Minibinder design against a Hyphomicrobiales thioesterase

The target is a thioesterase from Hyphomicrobiales, possibly a single domain of the protein.

Target sequence: MSDDVHSSAPFTSKAVDIENSWIDYNGHLNMAYYLVMFEKAFDDFHYALGITEEYVKARKMTTYTGQTKIDYLREVHKGADLTAICQILNYDEKRLHTWQELRFKDGTVAATCETVTLHIDATGPKVTPFPPDILHNIETISESHLKLPRPEKAGQSIGIRSRADKPS

Starting minibinder sequence: MRVRLEVNGLIKPGSGVDVDDLKEFLEERFPDAEVEVVEYNGIPGLRVVWEPELEDEDDPDEGPRLMEATVAALDEAYKEWRERQQ

Computed backbone of the complex, before any changes:
Amino acid sequence: MSDDVHSSAPFTSKAVDIENSWIDYNGHLNMAYYLVMFEKAFDDFHYALGITEEYVKARKMTTYTGQTKIDYLREVHKGADLTAICQILNYDEKRLHTWQELRFKDGTVAATCETVTLHIDATGPKVTPFPPDILHNIETISESHLKLPRPEKAGQSIGIRSRADKPS
Amino acid sequence: MRVRLEVNGLIKPGSGVDVDDLKEFLEERFPDAEVEVVEYNGIPGLRVVWEPELEDEDDPDEGPRLMEATVAALDEAYKEWRERQQ
């Protein structure tokens, strides 16, 4: 059995807490707060890359979200015990493409979040390459992540699929 | 005013790097730094921290310049250490 199964791929966040104010009158997590949960989980991933609050303060550099696509798969109730996984799908010198899944304790997926993240010189602001230490960390994590199966819906456009679907 | 300069360097699995030996080398090379062995989701790494005082609080670029110099110095030290392992 490969050591990759037991180590770091995909990245797993700490538990993501739900605040009572995020729950609607039906007892369900409001749609907007799925993104908040993904962002909180993504903070753990940023920390592993070395992009922390101190990074922003010391280097005047940060990240912006360029694109996000969320698929909502299951309702989330008050008190749910959730974590997120994060898988790098691709990267270059200034951009990071990731796939997150918000998961219940039993492994069932509540939602997915596919994101393109841009590295930003905050003094501009403008897109700027990752510093060499950060790029090294992305490369290191990517060695195992890029070997994982690509999620079937990764890169898929938002749209309605016909029942008489035709291959292109 | 003091600033925190923190660099986190992950170690590629299978690279053969002796993390504890590298930590000791960095501590000797950079006595004013704090060096800690860390792990992020099963990948080992080193966290290196300096907290220097800025000389010109009115210069908004002093911190970023120090940070760039710090990253460069760490990269050089790592390359030197690797060469000695051969």

All structures and binding effects described here are computed, not measured, and may be mistaken.

The first mutant carries M67Y, and the modelled interface is essentially unchanged. Met67, in the binder's second helix, rests against target Arg59. Tyrosine keeps that contact and also reaches target Ala58, but the broader footprint brings no evident benefit, so the starting design remains the running best.

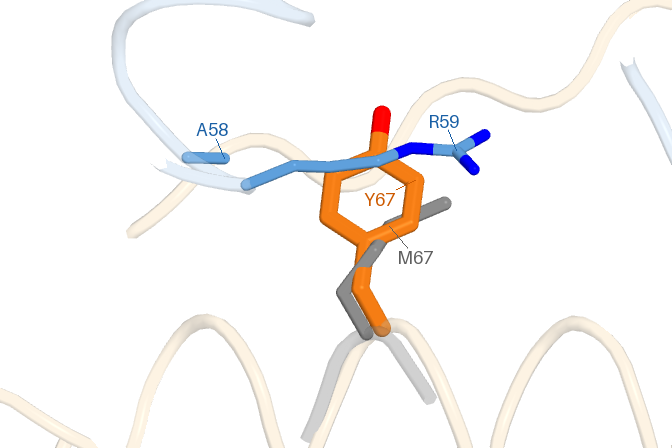
M67Y beside target Ala58 and Arg59, with the old side chain in gray, the new one in orange and target residues in blue. Here and below, any dashes link polar atoms that lie close in one sampled model; the discussion ignores those that don't recur across predictions.

With N8S and P13Q together, the modelled interface deteriorates sharply. Asn8, in the binder's first strand, lies against target Gly50 and makes a backbone hydrogen bond to target Asn137, while the loop residue Pro13 only grazes target Thr140. The mutant cannot be placed reliably on the target, and either mutation could be responsible.

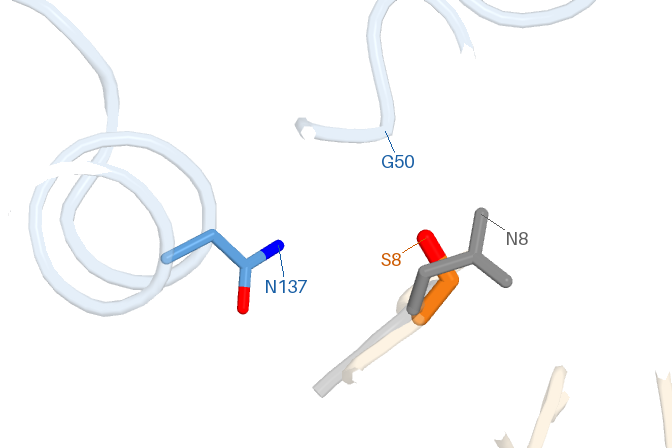
N8S with target Gly50 and Asn137.

N8L on its own also makes the modelled interface deteriorate severely. Again no dependable binding arrangement emerges. Leucine is close to asparagine in size but has no side-chain hydrogen-bonding groups, which suggests that this spot near target Gly50 and Asn137 needs the amide's polarity or shape.

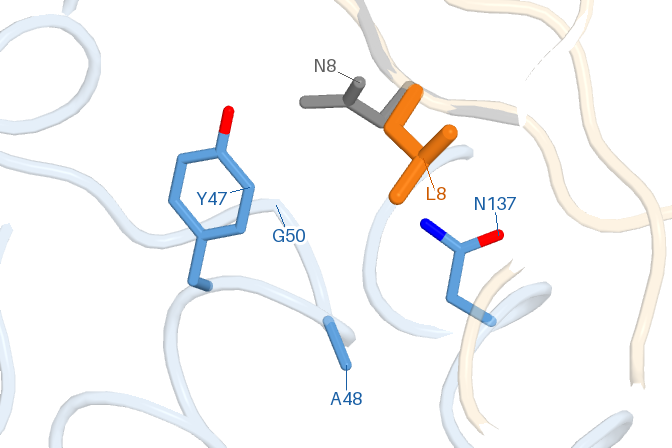
N8L laid onto the earlier design's pose, with target Tyr47, Ala48, Gly50 and Asn137.

Under K12I, the modelled interface deteriorates by a wide margin. Lys12, in a binder loop, runs along target His136 and Thr140 and forms a salt bridge with target Glu143. Isoleucine retains only the Thr140 contact, and the binder shifts. A short, uncharged side chain probably lacks both the reach and the charge this site calls for.

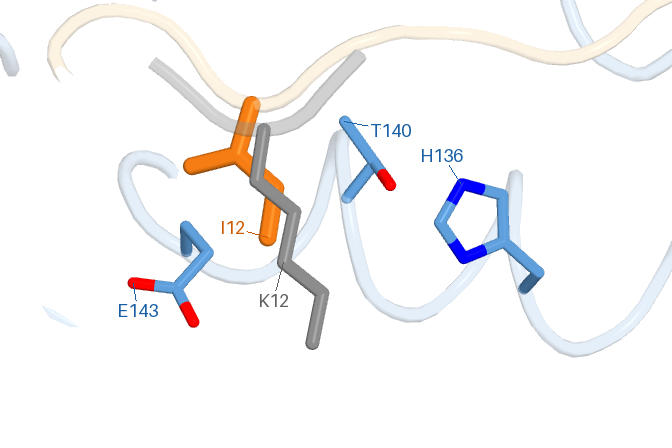
K12I with target His136, Thr140 and Glu143.

The next mutant is G9L, and the modelled interface improves. Gly9, in the binder's first strand, hardly meets target Asn137, whereas leucine settles against target His136, taking over a contact that binder Lys12 gives up. Binder Asn8 also gains a hydrogen bond to the backbone of target Tyr47. The leucine plausibly covers exposed target surface and steadies a strand that glycine left flexible. This mutant becomes the running best.

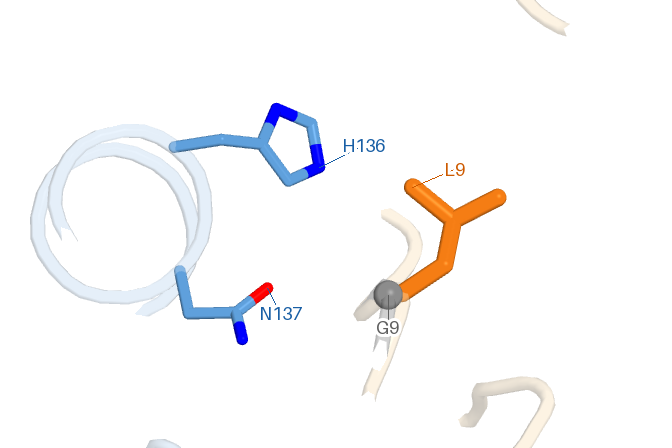
G9L with target His136 and Asn137.

Y40T follows, and the modelled interface deteriorates greatly. In the binder's second strand, threonine touches target Ala48 just as Tyr40 does. The losses are elsewhere: binder Asn8 no longer bonds to the backbone of target Tyr47, and binder Asn41 parts from the side of target Thr12. The aromatic ring may help hold these nearby residues in place.

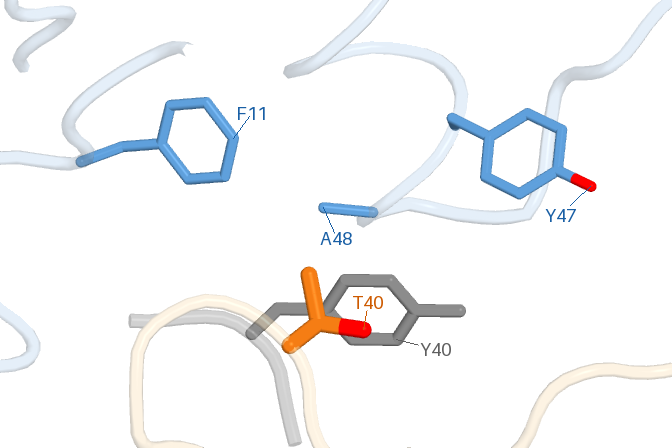
Y40T with target Phe11, Tyr47 and Ala48.

Combining P64A with M67Y leaves the modelled interface about level with the running best. In the binder's second helix, Pro64 sits against target Lys60, while alanine merely brushes target Ala58 and Arg59. Tyr67 again adds Ala58 to the Arg59 contact. The two changes may be individually minor or may offset each other, and neither is kept.

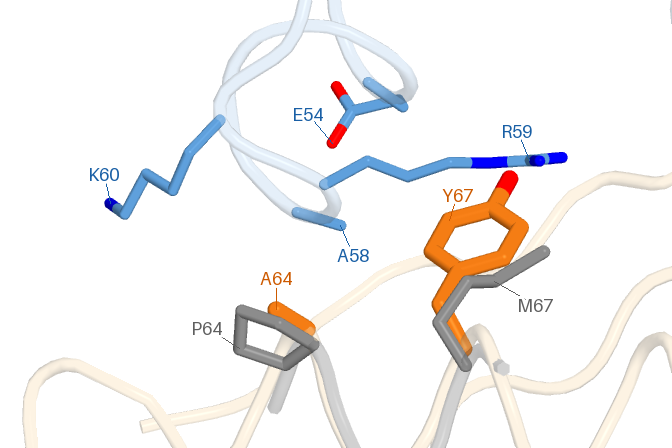
M67Y and P64A with target Glu54, Ala58, Arg59 and Lys60.

When N8R is paired with K12S, the modelled interface deteriorates. In the running best, Asn8 hydrogen-bonds to the backbones of target Tyr47 and Ala48 as well as to target Asn137, and Lys12 pairs with target Glu143. The mutant binds in a different arrangement. Arg8 makes backbone bonds with target Ile70 and Tyr72 and a salt bridge with target Asp71, but lies near the like-charged target Lys69, and Ser12 finds no lasting partner. The new contacts apparently do not make up for the old ones.

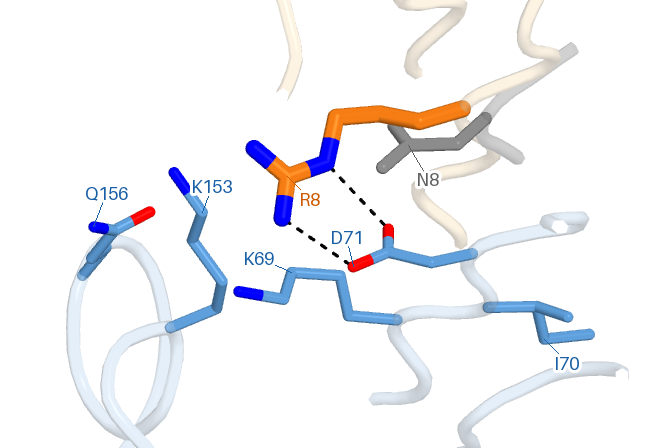
N8R with the old binder laid onto the new pose, near target Lys69, Ile70 and Asp71.

M67Y returns alongside D75F, and the modelled interface improves greatly. Tyr67 covers target Ala58 and Arg59 as before. Further along the same helix, Asp75 has no stable target contact, whereas phenylalanine lies against target Asp133 and His136. Binder Tyr40 also picks up target Tyr47. The mutation at 75 removes a negative charge near an acidic residue and offers a ring to the histidine. Since M67Y made little difference earlier, D75F is the likelier source of the gain, though it is not tested alone. Both mutations enter the running best.

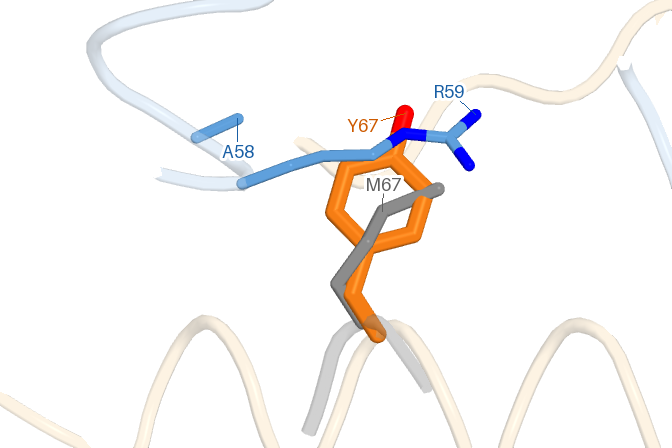
M67Y with target Ala58 and Arg59.

With L10V, the modelled interface deteriorates markedly. Leu10, in the binder's first strand, makes backbone hydrogen bonds to target His136 and Asn137 and nestles against target Asn137, Thr140 and Ile141. Valine keeps the backbone bonds but falls short of Ile141, and binder Asn8 loses its bonds to target Tyr47 and Ala48. Leucine's exact fit seems to matter for seating the neighbouring part of the strand.

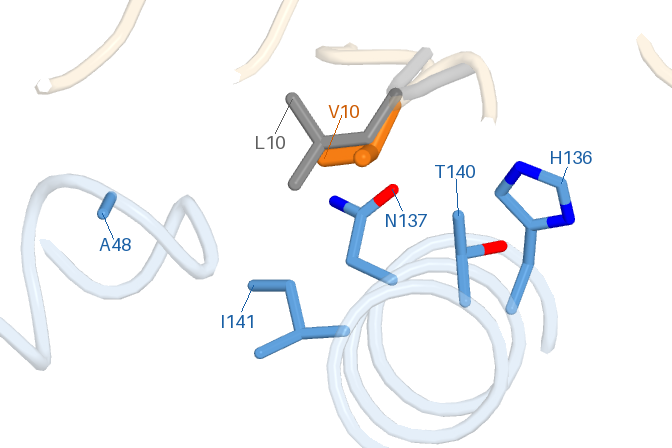
L10V with target Ala48, His136, Asn137, Thr140 and Ile141.

The mutant with L10H and I43F shows a modelled interface that deteriorates heavily. His10 keeps leucine's contacts and adds a hydrogen bond to the backbone of target Ala48. In the binder's third strand, Phe43 extends isoleucine's contact with target Ile141 to target Ser8 and Thr140. However, binder Asn8 loses its bonds to target Tyr47 and Ala48, and binder Tyr40 separates from Tyr47. The two rings may crowd the site, but their effects cannot be told apart.

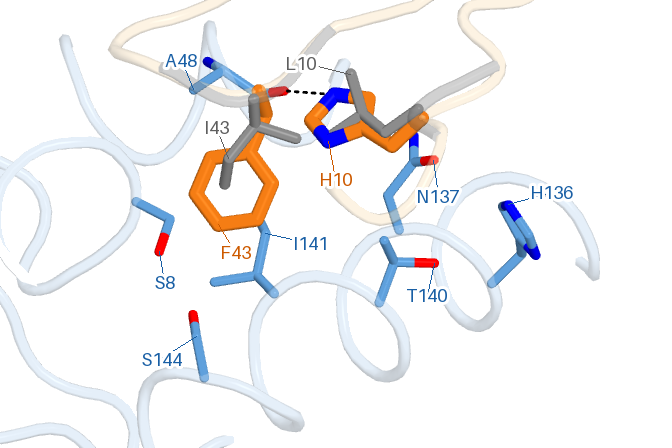
L10H and I43F with target Ser8, Ala48, Asn137, Thr140 and Ile141.

P60E makes no appreciable difference to the modelled interface. Pro60, in a binder loop, has a backbone hydrogen bond to target Lys60, and glutamate preserves it while adding a salt bridge to the same lysine. Charge pairs exposed to water often contribute little, which may be the case here. The running best keeps its proline.

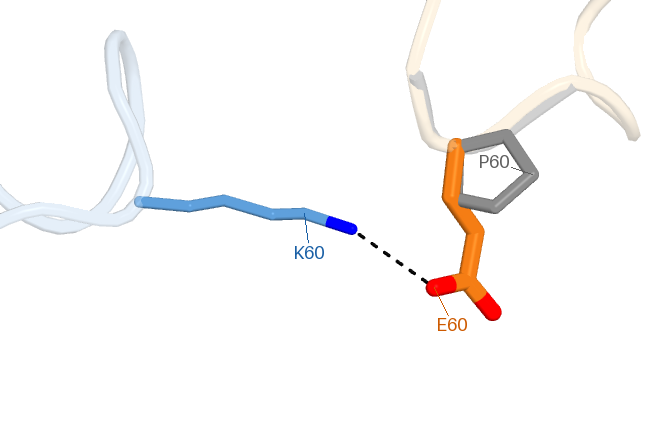
P60E with target Lys60.

For N8D together with Y67H, the modelled interface deteriorates steeply. Asp8 retains the backbone bond to target Asn137 but loses those to the backbones of target Tyr47 and Ala48. This fits the chemistry, since an asparagine amide can donate hydrogen bonds to carbonyl oxygens and a charged aspartate cannot. His67 hydrogen-bonds to target Arg59 but gives up target Ala58. The earlier mutants point to position 8 as the more probable cause, without ruling out position 67.

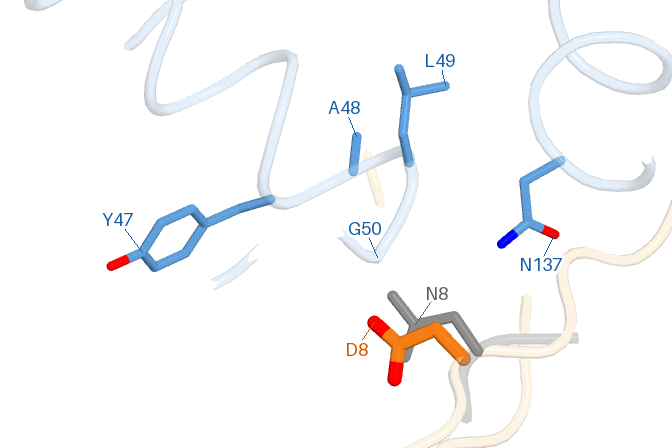
N8D with target Tyr47, Ala48, Gly50 and Asn137.

L10F and P60W come next, and the modelled interface deteriorates drastically. Phe10 keeps all of leucine's contacts and also reaches target Ala48, while binder Tyr40 moves from target Tyr47 to target Phe11. Trp60 loses the backbone bond to target Lys60 and only skims that residue. Either mutation may be at fault, but reaching target Ile141 from position 10 evidently does not guarantee a good result.

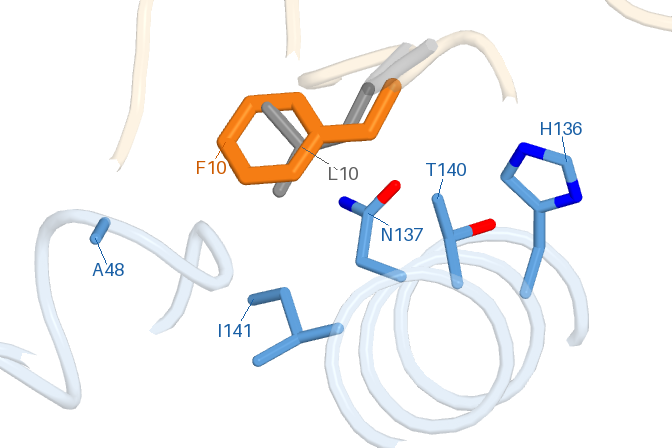
L10F with target Ala48, His136, Asn137, Thr140 and Ile141.

In the mutant carrying L10A and K12L, the modelled interface deteriorates. Ala10 cannot reach target Ile141, and Leu12 trades the salt bridge with target Glu143 for a contact with target Thr140. The binder shifts, so that its Asn8 loses the bonds to target Tyr47 and Ala48 and its Asn41 loses the bond to target Thr12. New contacts form from binder Asn41, Phe75 and Tyr78 to target Ala48, Pro132 and His136, respectively, but apparently do not compensate.

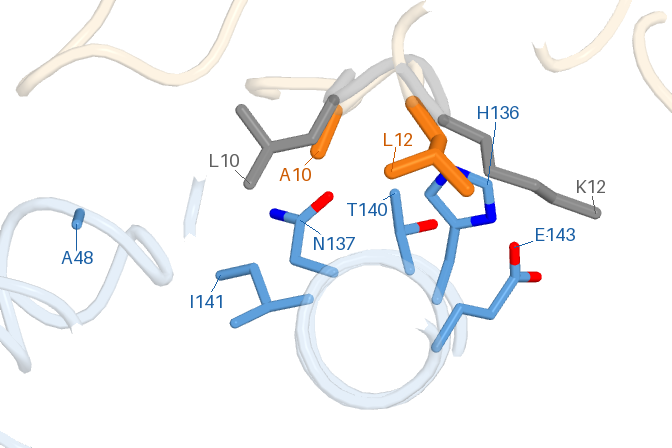
L10A and K12L with target Ala48, Thr140, Ile141 and Glu143.

Pairing L10A with P64D makes the modelled interface deteriorate strongly. Once more Ala10 misses target Ile141, the binder slides, and its Asn8 lets go of target Tyr47 and Ala48. Asp64 makes only glancing contact with target Lys60, where proline rested against both that lysine and target Arg59. The resemblance to L10V implicates position 10, although P64D may add to the damage.

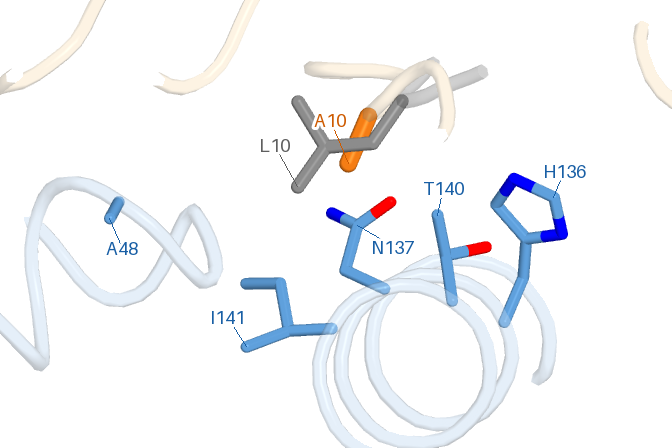
L10A with target Ala48, His136, Asn137, Thr140 and Ile141.

After Y67F, the modelled interface stays much as it was. Phenylalanine covers target Ala58 and Arg59 just as tyrosine does, and binder Glu6 comes into contact with target Glu54. The hydroxyl appears dispensable, but removing it brings no clear gain, so the running best retains Tyr67.

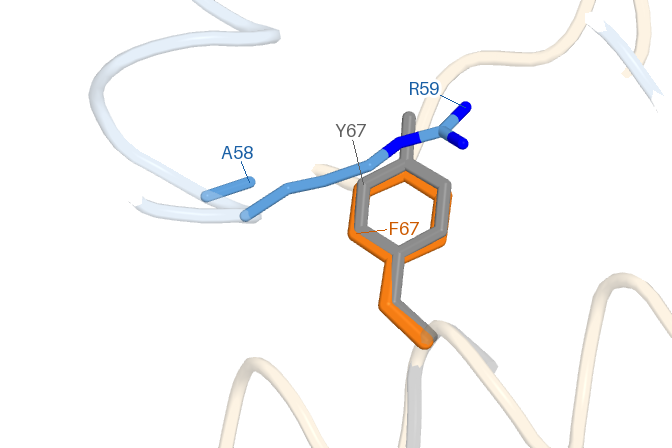
Y67F with target Ala58 and Arg59.

With R82L, the modelled interface holds steady. Neither arginine nor leucine at this position in the binder's second helix makes a persistent contact with the target, which likely explains the lack of effect. The mutation is not carried forward.

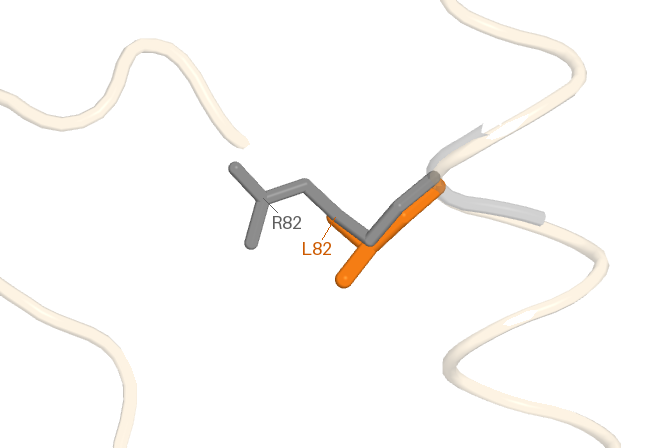
R82L, with no target residue close enough to be drawn.

The best design overall carries G9L, M67Y and D75F. Its modelled interface is confidently predicted and greatly improved over that of the starting design.

Final minibinder sequence: MRVRLEVNLLIKPGSGVDVDDLKEFLEERFPDAEVEVVEYNGIPGLRVVWEPELEDEDDPDEGPRLYEATVAALFEAYKEWRERQQ

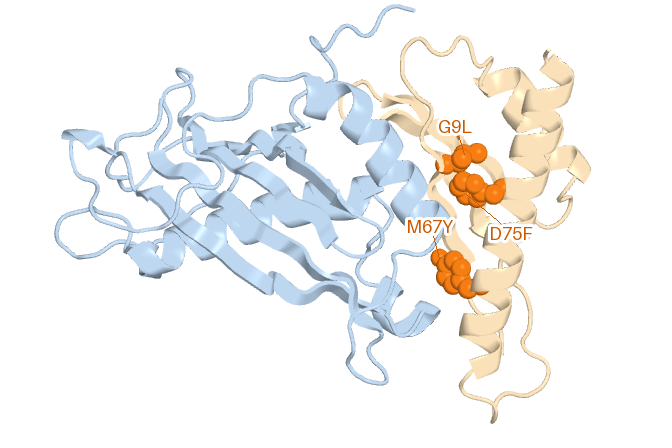
The whole final complex, with the target in pale blue, the binder in pale orange and the side chains that differ from the start as orange spheres.

Against this target, the predictions favor a binder whose first strand is seated closely along the helix bearing target His136, Asn137, Thr140 and Ile141. Binder position 8 calls for asparagine, whose amide can bond to the backbone of target Tyr47 and Ala48. Position 9 benefits from leucine against target His136. Position 10 is best left as leucine, since every mutant with a smaller or ring-shaped residue there fares worse, although only valine is tested alone. Position 12 favors a long, positive side chain that can pair with target Glu143.

Around this strand, the predictions favor tyrosine at binder position 40, against target Tyr47 and Ala48, and probably an aromatic residue in place of aspartate at 75, against target Asp133 and His136. The patch at target Ala58, Arg59 and Lys60 is more forgiving: methionine, tyrosine and phenylalanine all serve at binder position 67, and an added salt bridge from position 60 gives no clear predicted gain. The changes to avoid are replacing binder Asn8 or Leu10, removing the charge of Lys12 and shrinking Tyr40. Extra contacts are a poor trade when they come at the cost of the Asn8 hydrogen bonds or move the binder out of position.